The target is a ribosomal protein L7Ae/L30e/S12e/Gadd45 domain-containing protein from an Acidobacteriota bacterium.

Target sequence: MTKDQAVASPETLFGFAVRARILLVGRDNIARARGRLHFVLVTEDLSANSRDEILEDFRHYPVVACYTSAELEKLLGVRNTKVVGFRKSTLAQSIYLALKEHRIHSPA

Starting antibody Fv, numbered sequentially along each chain: VH: EVQLVESGGGLVQPGGSLRLSCAASGFTFEDYHMSWVRQAPGKGLEWVSLILKYFGPTYYADSVKGRFTISRDNSKNTLYLQMNSLRAEDTAVYYCARHTASPDSSYFEVWGQGTLVTVSS VL: DIQMTQSPSSLSASVGDRVTITCQASQDIDDSVNWYQQKPGKAPKLLIYDADNLHTGVPSRFSGSGSGTDFTFTISSLQPEDIATYYCQQSWEIPYTFGQGTKVEIK

Co-folded model of the target and the binder:
Amino acid sequence: MTKDQAVASPETLFGFAVRARILLVGRDNIARARGRLHFVLVTEDLSANSRDEILEDFRHYPVVACYTSAELEKLLGVRNTKVVGFRKSTLAQSIYLALKEHRIHSPA
Amino acid sequence: EVQLVESGGGLVQPGGSLRLSCAASGFTFEDYHMSWVRQAPGKGLEWVSLILKYFGPTYYADSVKGRFTISRDNSKNTLYLQMNSLRAEDTAVYYCARHTASPDSSYFEVWGQGTLVTVSS
Amino acid sequence: DIQMTQSPSSLSASVGDRVTITCQASQDIDDSVNWYQQKPGKAPKLLIYDADNLHTGVPSRFSGSGSGTDFTFTISSLQPEDIATYYCQQSWEIPYTFGQGTKVEIK
């Protein structure tokens, strides 16, 4: 039996994302990166009002909703973070694909 | 000089298997994402598979998923495509492609000359 | 998956003519379109990346423009060596996809 090269887990991909420096922490940093952004992740524990603001502000970009802030701290090493952007890159595309079941917005 | 050289193409019966190789030279192979792209005779280009740099994750077109396996050996500067359960529609020239090193782009910057795979009943 | 619809499928023009090829994506792909030239029996060659960036060593008569869903590739003054098939390709989202190609011939 040959070992299958399966699709990497989100945990593994987030480790690569940290090393590749494609993460933008917080909505101010994400806003400054318009034009260089691939998608936005919001945590499940982000308030409904804040999520609605993010969806309006970034309506031209894909948005996923996944993880709690505590889970992001374990995955990314960031504290008290509920909104993360991913810079345009092949790695961002692979993460966006891995989170396909958590997509809450796709631009037309 | 940057070079990609494919090999391992040939004639194979439907249901058969074939392993393609792509020898890379002139650059630090492990630092680049790599893809396979194919072109059926007289037809357009179709992306087949991607492997991210280092020993990164793999991705496949739906048409080959479950039948083809992309892999890399960074110590040998070589990209591979294992093709199983081959079908007539897999007949194509197979190109090895190196992605750009640019962190914010995903285009195919360097191409090999291709190797022909013919799946004939 | 993102479909790339390329037009025309073929064209014939005289040396010195301005040639325009268009590509339409089935969804917004920002500027993530690339253009390749393929001469008969040869591998594709990158000309334009990310809509409007000229790749190193490519003659300045080649250019690209567009954003969102509609993209244009232009040869400002067609030369005999530009006989080829040209492909657009989206690199926004896996799986990557190509237009069906445009064959350019000299009259």
């Amino acid at each position: 039996m040959t070992k299958d090269q399966a699709v990497a887990s989100p945990e593994t991909l987030f480790g690569f994302a940290v090393r590749a420096r494609i993460l933008l922490v917080g909505r101010d940093n994400i806003a400054r990166a318009r034009g260089r952004l691939h998608f936005v992740l919001v945590t499940e524990d982000l308030s409904a009002n804040s999520r609605d603001e993010i969806l309006e502000d970034f309506r031209h970009y894909p948005v996923v909703a996944c993880y709690t802030s505590a889970e992001l701290e374990k995955l990314l090493g960031v504290r008290n973070t509920k909104v993360v952007g991913f810079r345009k890159s092949t790695l961002a595309q692979s993460i966006y694909l891995a989170l396909k079941e958590h997509r809450i917005h796709s631009p037309a | 000089e940057v070079q990609l050289v494919e090999s391992g193409g040939g004639l194979v019966q439907p249901g058969g298997s074939l392993r393609l190789s792509c020898a890379a030279s002139g650059f630090t192979f492990e630092d680049y994402h790599m893809s396979w792209v194919r072109q059926a005779p007289g037809k357009g280009l179709e992306w087949v598979s991607l492997i991210l740099k280092y020993f990164g994750p793999t991705y496949y077109a739906d048409s080959v998923k479950g039948r083809f396996t992309i892999s890399r050996d960074n110590s040998k500067n070589t990209l591979y495509l294992q093709m199983n359960s081959l079908r007539a529609e897999d007949t194509a020239v197979y190109y090895c492609a190196r992605h750009t090193a640019s962190p914010d782009s995903s285009y195919f910057e360097v191409w090999g000359q291709g190797t022909l795979v013919t799946v004939s009943s | 998956d993102i479909q790339m619809t390329q037009s025309p499928s073929s064209l014939s023009a005289s040396v010195g003519d301005r040639v325009t090829i268009t590509c339409q994506a089935s969804q917004d792909i920002d500027d993530s379109v690339n253009w390749y030239q393929q001469k008969p029996g040869k591998a594709p060659k990158l000309l334009i990346y990310d809509a409007d960036n000229l790749h190193t060593g490519v003659p300045s008569r080649f250019s690209g423009s567009g954003s969102g869903t509609d993209f244009t590739f232009t040869i400002s003054s067609l030369q005999p060596e530009d006989i080829a098939t040209y492909y657009c390709q989206q690199s926004w989202e896996i799986p990557y996809t190509f237009g069906q190609g445009t064959k350019v011939e000299i009259k």

All structures and binding effects described here are computed predictions, not measurements.

## Round 1: Heavy-chain 101

After heavy-chain A101D, how well does this binder bind?

Prediction: Probably better than before. Neither alanine nor aspartate at this CDR-H3 position keeps steady contact with the target, so the effect may be indirect. Heavy-chain Tyr54 now packs against target Phe16 and Leu91, while heavy-chain Leu52 eases away from target Thr90. This becomes the working design.

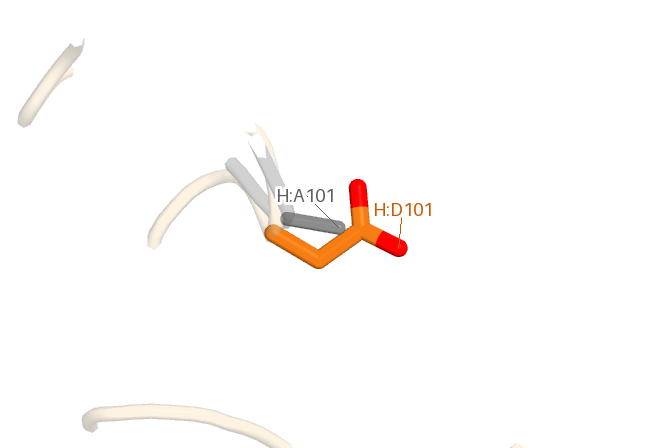
Heavy-chain A101D, with no target residue near enough to draw; close-ups show old side chains gray, new ones orange and target residues blue. These views use one predicted model apiece and draw its polar contacts as dashes; the text goes by what most predictions agree on, which may be fewer bonds.

## Round 2: Heavy-chain 104

Would heavy-chain D104Y hurt the binder's grip on the target?

Prediction: No, binding should hold steady. In CDR-H3, Asp104 forms a salt bridge with target Arg36 and rests against Lys88. Tyrosine instead hydrogen-bonds to and packs against target Arg87, apparently an even trade. Aspartate stays.

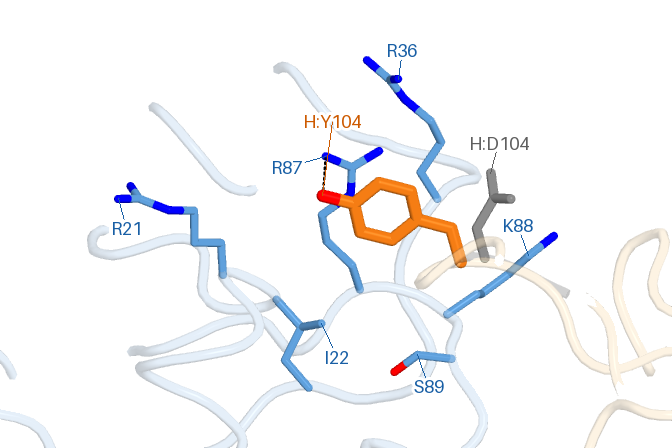
Heavy-chain D104Y with target Arg36, Arg87 and Lys88.

## Round 3: Light-chain 96

Does the light-chain Y96D variant hold on more tightly?

Prediction: Seemingly not; its grip loosens sharply. Tyr96 in CDR-L3 both hydrogen-bonds to and packs against target Gln93. Short, charged aspartate probably cannot do both jobs, though the variant gives no reliable bound structure to inspect. Tyrosine stays.

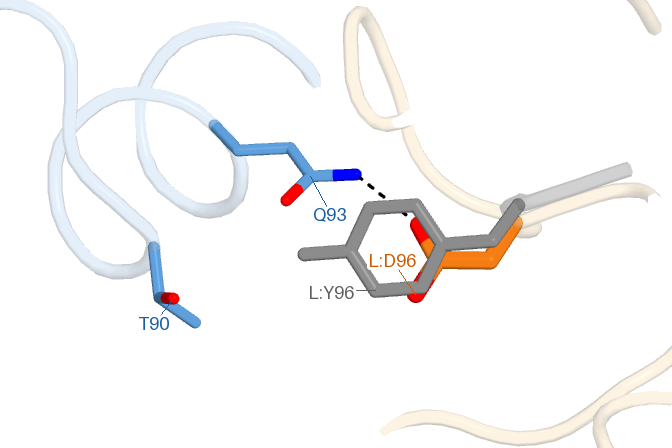
Light-chain Y96D with target Thr90 and Gln93.

## Round 4: Heavy-chain 50, 52 and 104

In the computational model, do heavy-chain L50N, L52Y and D104E together tighten or loosen the complex?

Prediction: They loosen it greatly. Beforehand, both CDR-H2 leucines lie lightly against target Thr90, and Asp104 pairs with target Arg36. The variant cannot be placed on the target with confidence, and no single mutation can be blamed. All three are dropped.

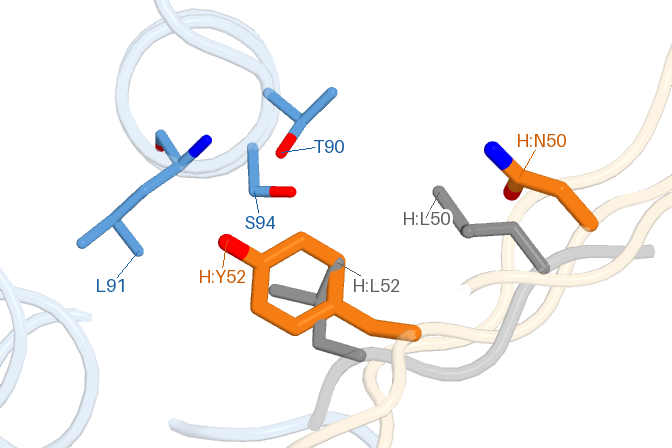
Heavy-chain L50N and L52Y with target Thr90, Leu91 and Ser94.

## Round 5: Light-chain 92

After light-chain W92S, how well does this binder bind?

Prediction: Probably far less well. Trp92 in CDR-L3 packs against target His38 and Lys88, whereas serine only grazes His38 and Gln93. Heavy-chain Asp104 also loses its packing with target Lys88. The broad indole ring seems to supply surface that serine cannot, and it stays.

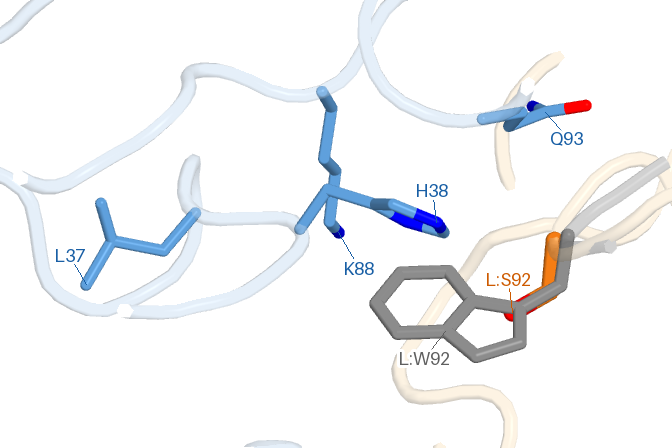
Light-chain W92S with target His38, Lys88 and Gln93.

## Round 6: Heavy-chain 57

Would heavy-chain P57V hurt the binder's grip?

Prediction: No, it would improve it. Pro57 in CDR-H2 packs against target Ala8, Leu13 and Phe16, while valine keeps only Leu13, so contacts do not explain the gain. Valine may let the loop settle better while remaining hydrophobic. It joins the working design.

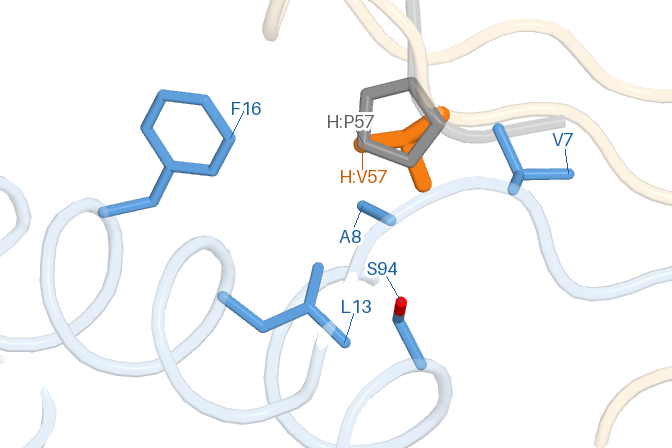
Heavy-chain P57V with target Ala8, Leu13 and Phe16.

## Round 7: Heavy-chain 58, light-chain 30 and 91

Does a variant combining heavy-chain T58R with light-chain D30E and S91D hold on more tightly?

Prediction: Seemingly not; its grip stays similar. Heavy-chain Arg58 hydrogen-bonds to the backbone of target Asp4, where threonine had no lasting contact. Light-chain Glu30 trades a salt bridge with target Lys88 for a hydrogen bond to Tyr61, and light-chain Asp91 keeps the backbone bond to target Gln93. Gains and losses may cancel, and none is kept.

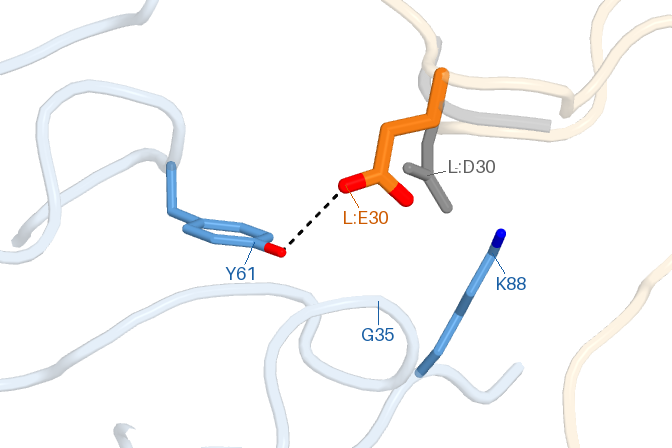
Light-chain D30E with target Gly35, Tyr61 and Lys88.

## Round 8: Light-chain 91

In the model, does light-chain S91A tighten or loosen the complex?

Prediction: Neither; binding is about unchanged. This CDR-L3 residue hydrogen-bonds to target Gln93 through its backbone, which probably explains why alanine serves too. Light-chain Trp92 loses its own backbone bond to that glutamine without evident cost. Serine stays.

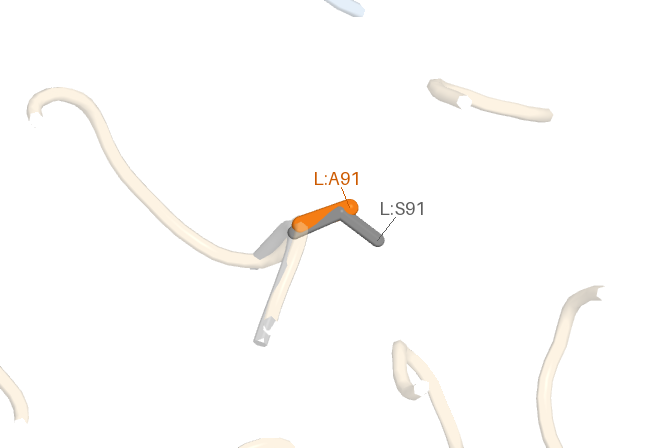
Light-chain S91A, with no target residue near enough to draw.

## Round 9: Heavy-chain 106

After heavy-chain S106Y, how well does this binder bind?

Prediction: Probably less well. Ser106 in CDR-H3 hydrogen-bonds to target Thr90 and Gln93. Tyrosine bonds instead to His38 and the Ser89 backbone, and packs against Lys88, Ser89 and Gln93. Meanwhile light-chain Trp92 and Ile94 lose packing with target Lys88 and Gln93 respectively, suggesting that the ring crowds its neighbours. Tyrosine is dropped.

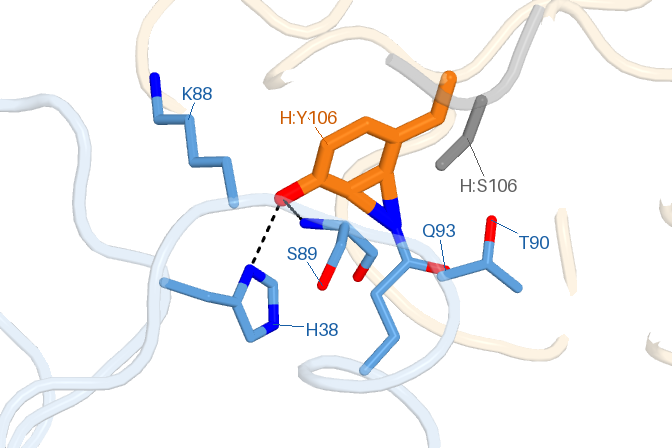
Heavy-chain S106Y with target His38, Lys88, Ser89, Thr90 and Gln93.

## Round 10: Heavy-chain 105

Would heavy-chain S105P hurt the binder's grip?

Prediction: No, binding should hold steady. Ser105 in CDR-H3 only brushes target Thr90, and proline only brushes Lys88 and Gln93. Heavy-chain Ser106 loses its hydrogen bond to target Gln93, which appears dispensable here. Proline is not adopted.

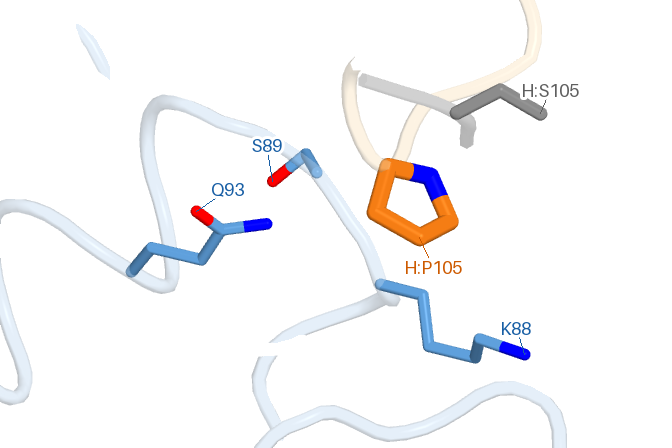
Heavy-chain S105P with target Lys88, Ser89 and Gln93.

## Round 11: Heavy-chain 52

Does the heavy-chain L52F variant hold on more tightly?

Prediction: Seemingly not; its grip loosens. Leu52 packs against target Thr90, and phenylalanine extends this to Leu91 and Ser94. Wider contact need not mean better fit: a rigid ring may be too bulky against this helix. Leucine stays.

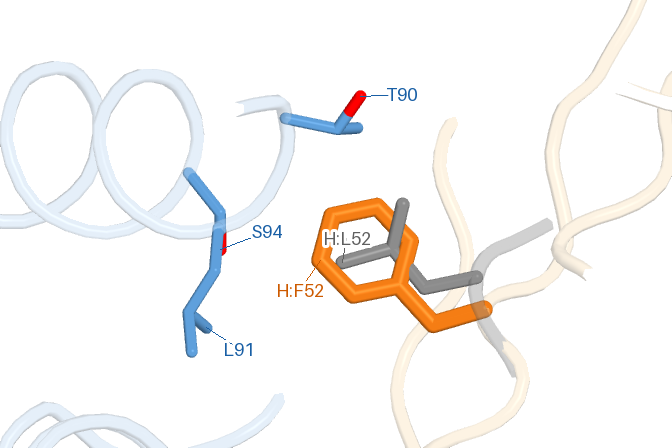
Heavy-chain L52F with target Thr90, Leu91 and Ser94.

## Round 12: Heavy-chain 57

In the model, does heavy-chain V57I tighten or loosen the complex?

Prediction: Neither; binding is much the same. Isoleucine adds target Ala8 and Phe16 to valine's contact with Leu13, while light-chain Ile94 stops packing against target Gln93. Either branched hydrophobic side chain seems to suit this nonpolar patch. Valine stays.

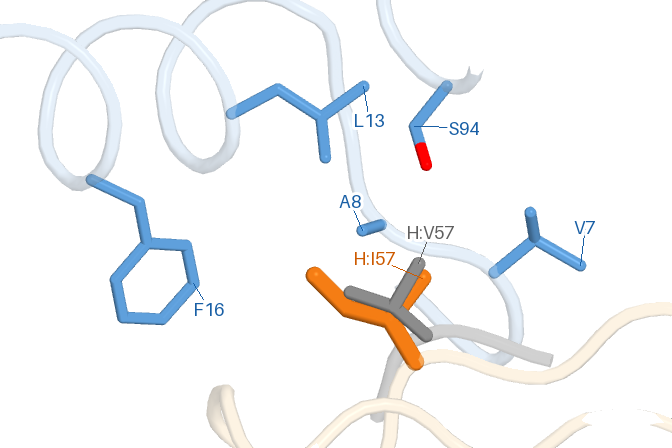
Heavy-chain V57I with target Ala8, Leu13 and Phe16.

## Round 13: Light-chain 93

After light-chain E93A, how well does this binder bind?

Prediction: Probably about as well as before. Glu93 in CDR-L3 merely skims target Gln93 and Tyr96, and alanine skims Gln93 alone. The charge appears to contribute little. The working design is unchanged.

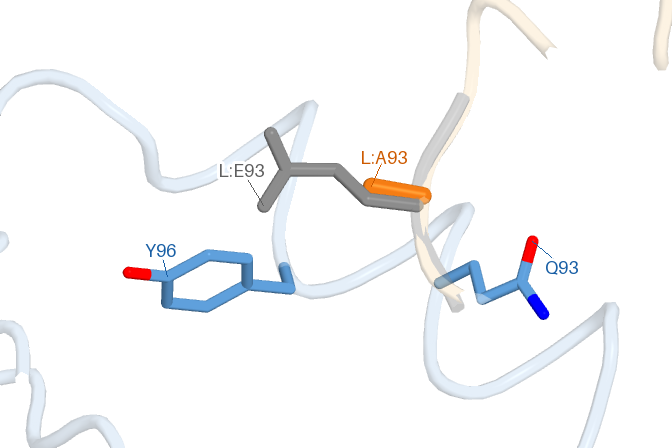
Light-chain E93A with target Gln93 and Tyr96.

## Round 14: Light-chain 94

Would light-chain I94F hurt the binder's grip?

Prediction: No, binding should hold steady. Ile94 in CDR-L3 packs against target Gln93 and Leu97, and phenylalanine against Thr90 and Gln93. Light-chain Trp92 loses its backbone bond to target Gln93, but the ring seems to cover the helix comparably. Isoleucine stays.

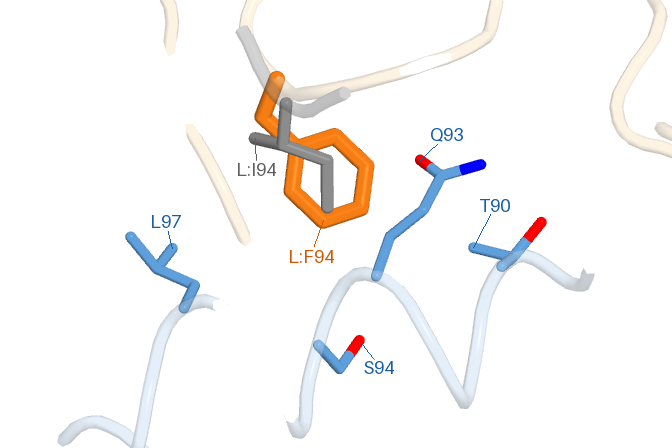
Light-chain I94F with target Thr90, Gln93 and Leu97.

## Round 15: Light-chain 94

Does the light-chain I94V variant hold on more tightly?

Prediction: Seemingly not; its grip loosens. One carbon shorter, valine hardly reaches target Gln93 and Leu97, and light-chain Trp92 loses its packing with target Lys88. The position appears to need at least isoleucine's reach, so valine is dropped.

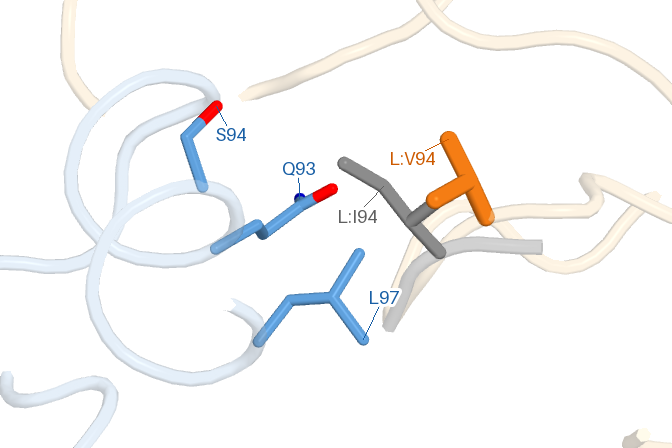
Light-chain I94V with target Gln93, Ser94 and Leu97.

## Round 16: Heavy-chain 57

In the model, does heavy-chain V57Q tighten or loosen the complex?

Prediction: It loosens the complex. Glutamine hydrogen-bonds to the backbone of target Ala8 but gives up valine's packing with Leu13. Heavy-chain Ser106 also gains a bond to the target Thr90 backbone, yet these polar gains apparently cannot replace the hydrophobic contact. Valine stays.

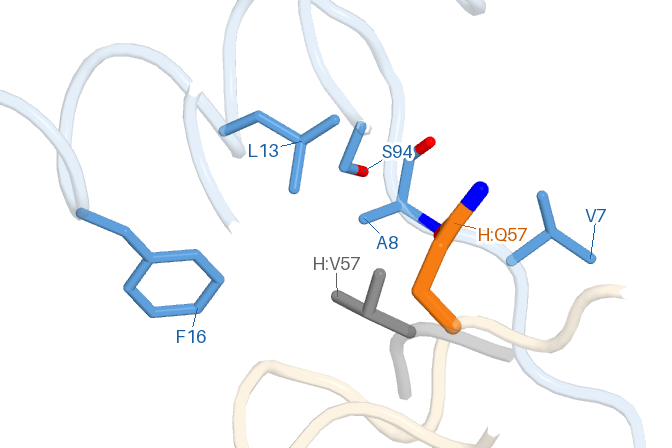
Heavy-chain V57Q with target Ala8, Leu13 and Phe16.

## Round 17: Heavy-chain 103

After heavy-chain P103A, how well does this binder bind?

Prediction: Probably about as well as before. Both residues make only glancing contact with target Lys88 and Ser89, and CDR-H3 does not seem to depend on proline's rigidity here. Alanine is not adopted.

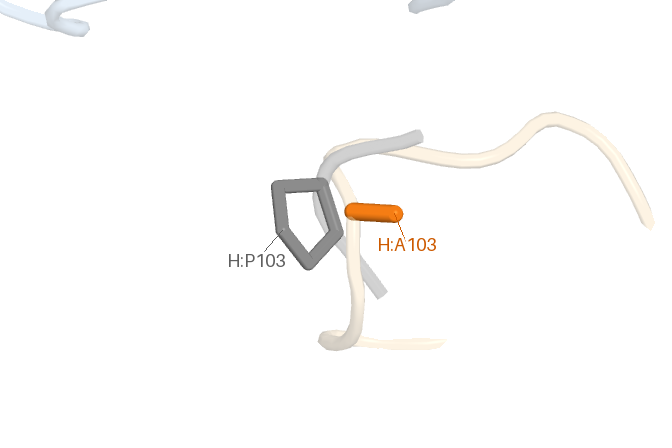
Heavy-chain P103A, with no target residue near enough to draw.

## Round 18: Heavy-chain 55, 58 and 106

Would heavy-chain F55P, T58I and S106T together hurt the binder's grip?

Prediction: No, they would improve it. In CDR-H2, Pro55 packs against target Phe16, which phenylalanine only grazed, and Ile58 brushes target Gln5, Ala6 and Val7, where threonine had no stable contact. Thr106 keeps the hydrogen bond to target Thr90 but not the one to Gln93, and light-chain Ile94 also loses its packing there. A snugger CDR-H2 may be responsible, but credit cannot be divided. All three join the working design.

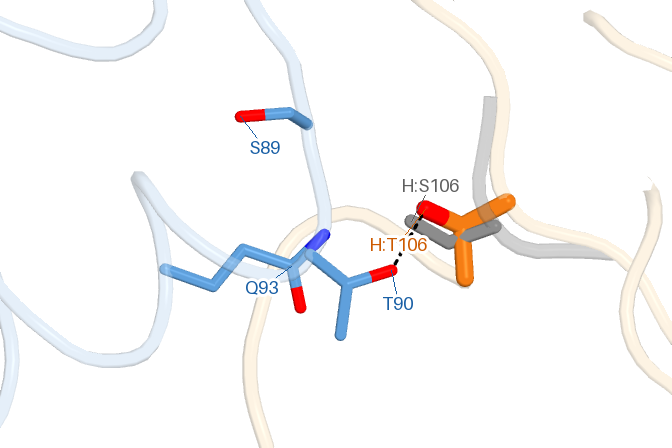
Heavy-chain S106T with target Ser89, Thr90 and Gln93.

## What this target wants

The best design carries heavy-chain F55P, P57V, T58I, A101D and S106T. It is predicted to bind far better than the starting antibody, with a confidently modelled interface.

Final sequence: VH: EVQLVESGGGLVQPGGSLRLSCAASGFTFEDYHMSWVRQAPGKGLEWVSLILKYPGVIYYADSVKGRFTISRDNSKNTLYLQMNSLRAEDTAVYYCARHTDSPDSTYFEVWGQGTLVTVSS VL: DIQMTQSPSSLSASVGDRVTITCQASQDIDDSVNWYQQKPGKAPKLLIYDADNLHTGVPSRFSGSGSGTDFTFTISSLQPEDIATYYCQQSWEIPYTFGQGTKVEIK

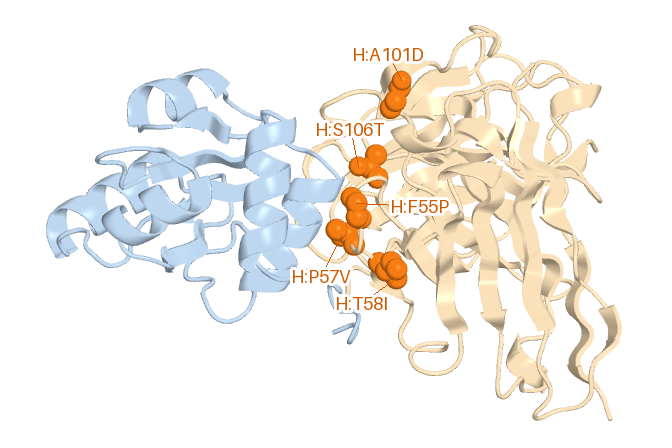
The final complex, with the target pale blue, the binder pale orange and side chains that differ from the start as orange spheres.

The predictions favor large aromatics in CDR-L3: light-chain Trp92 against target His38, Pro62 and Lys88, and light-chain Tyr96 against target Gln93. Light-chain 94 does best with isoleucine or phenylalanine.

They also favor hydrophobic cover for target Leu13, Phe16 and Leu91, supplied by heavy-chain Tyr54, Pro55 and Val57, with isoleucine comparable at 57. Along the target helix from Thr90 to Leu97, heavy-chain His33, Leu52 and Tyr59 provide packing, and a small hydroxyl side chain at heavy-chain 106 bonds to Thr90.

Acidic residues meet the target's basic ones: light-chain Asp30 and Asp31 pair with Lys88, and heavy-chain Asp104 with Arg36 and Arg87, although tyrosine at 104 fares similarly. Aspartate is also favored at heavy-chain 101, without direct contact.

The predictions argue against shrinking light-chain 92, 94 or 96, placing polar glutamine at heavy-chain 57, or putting aromatic rings at heavy-chain 52 or 106, even when they touch more of the target.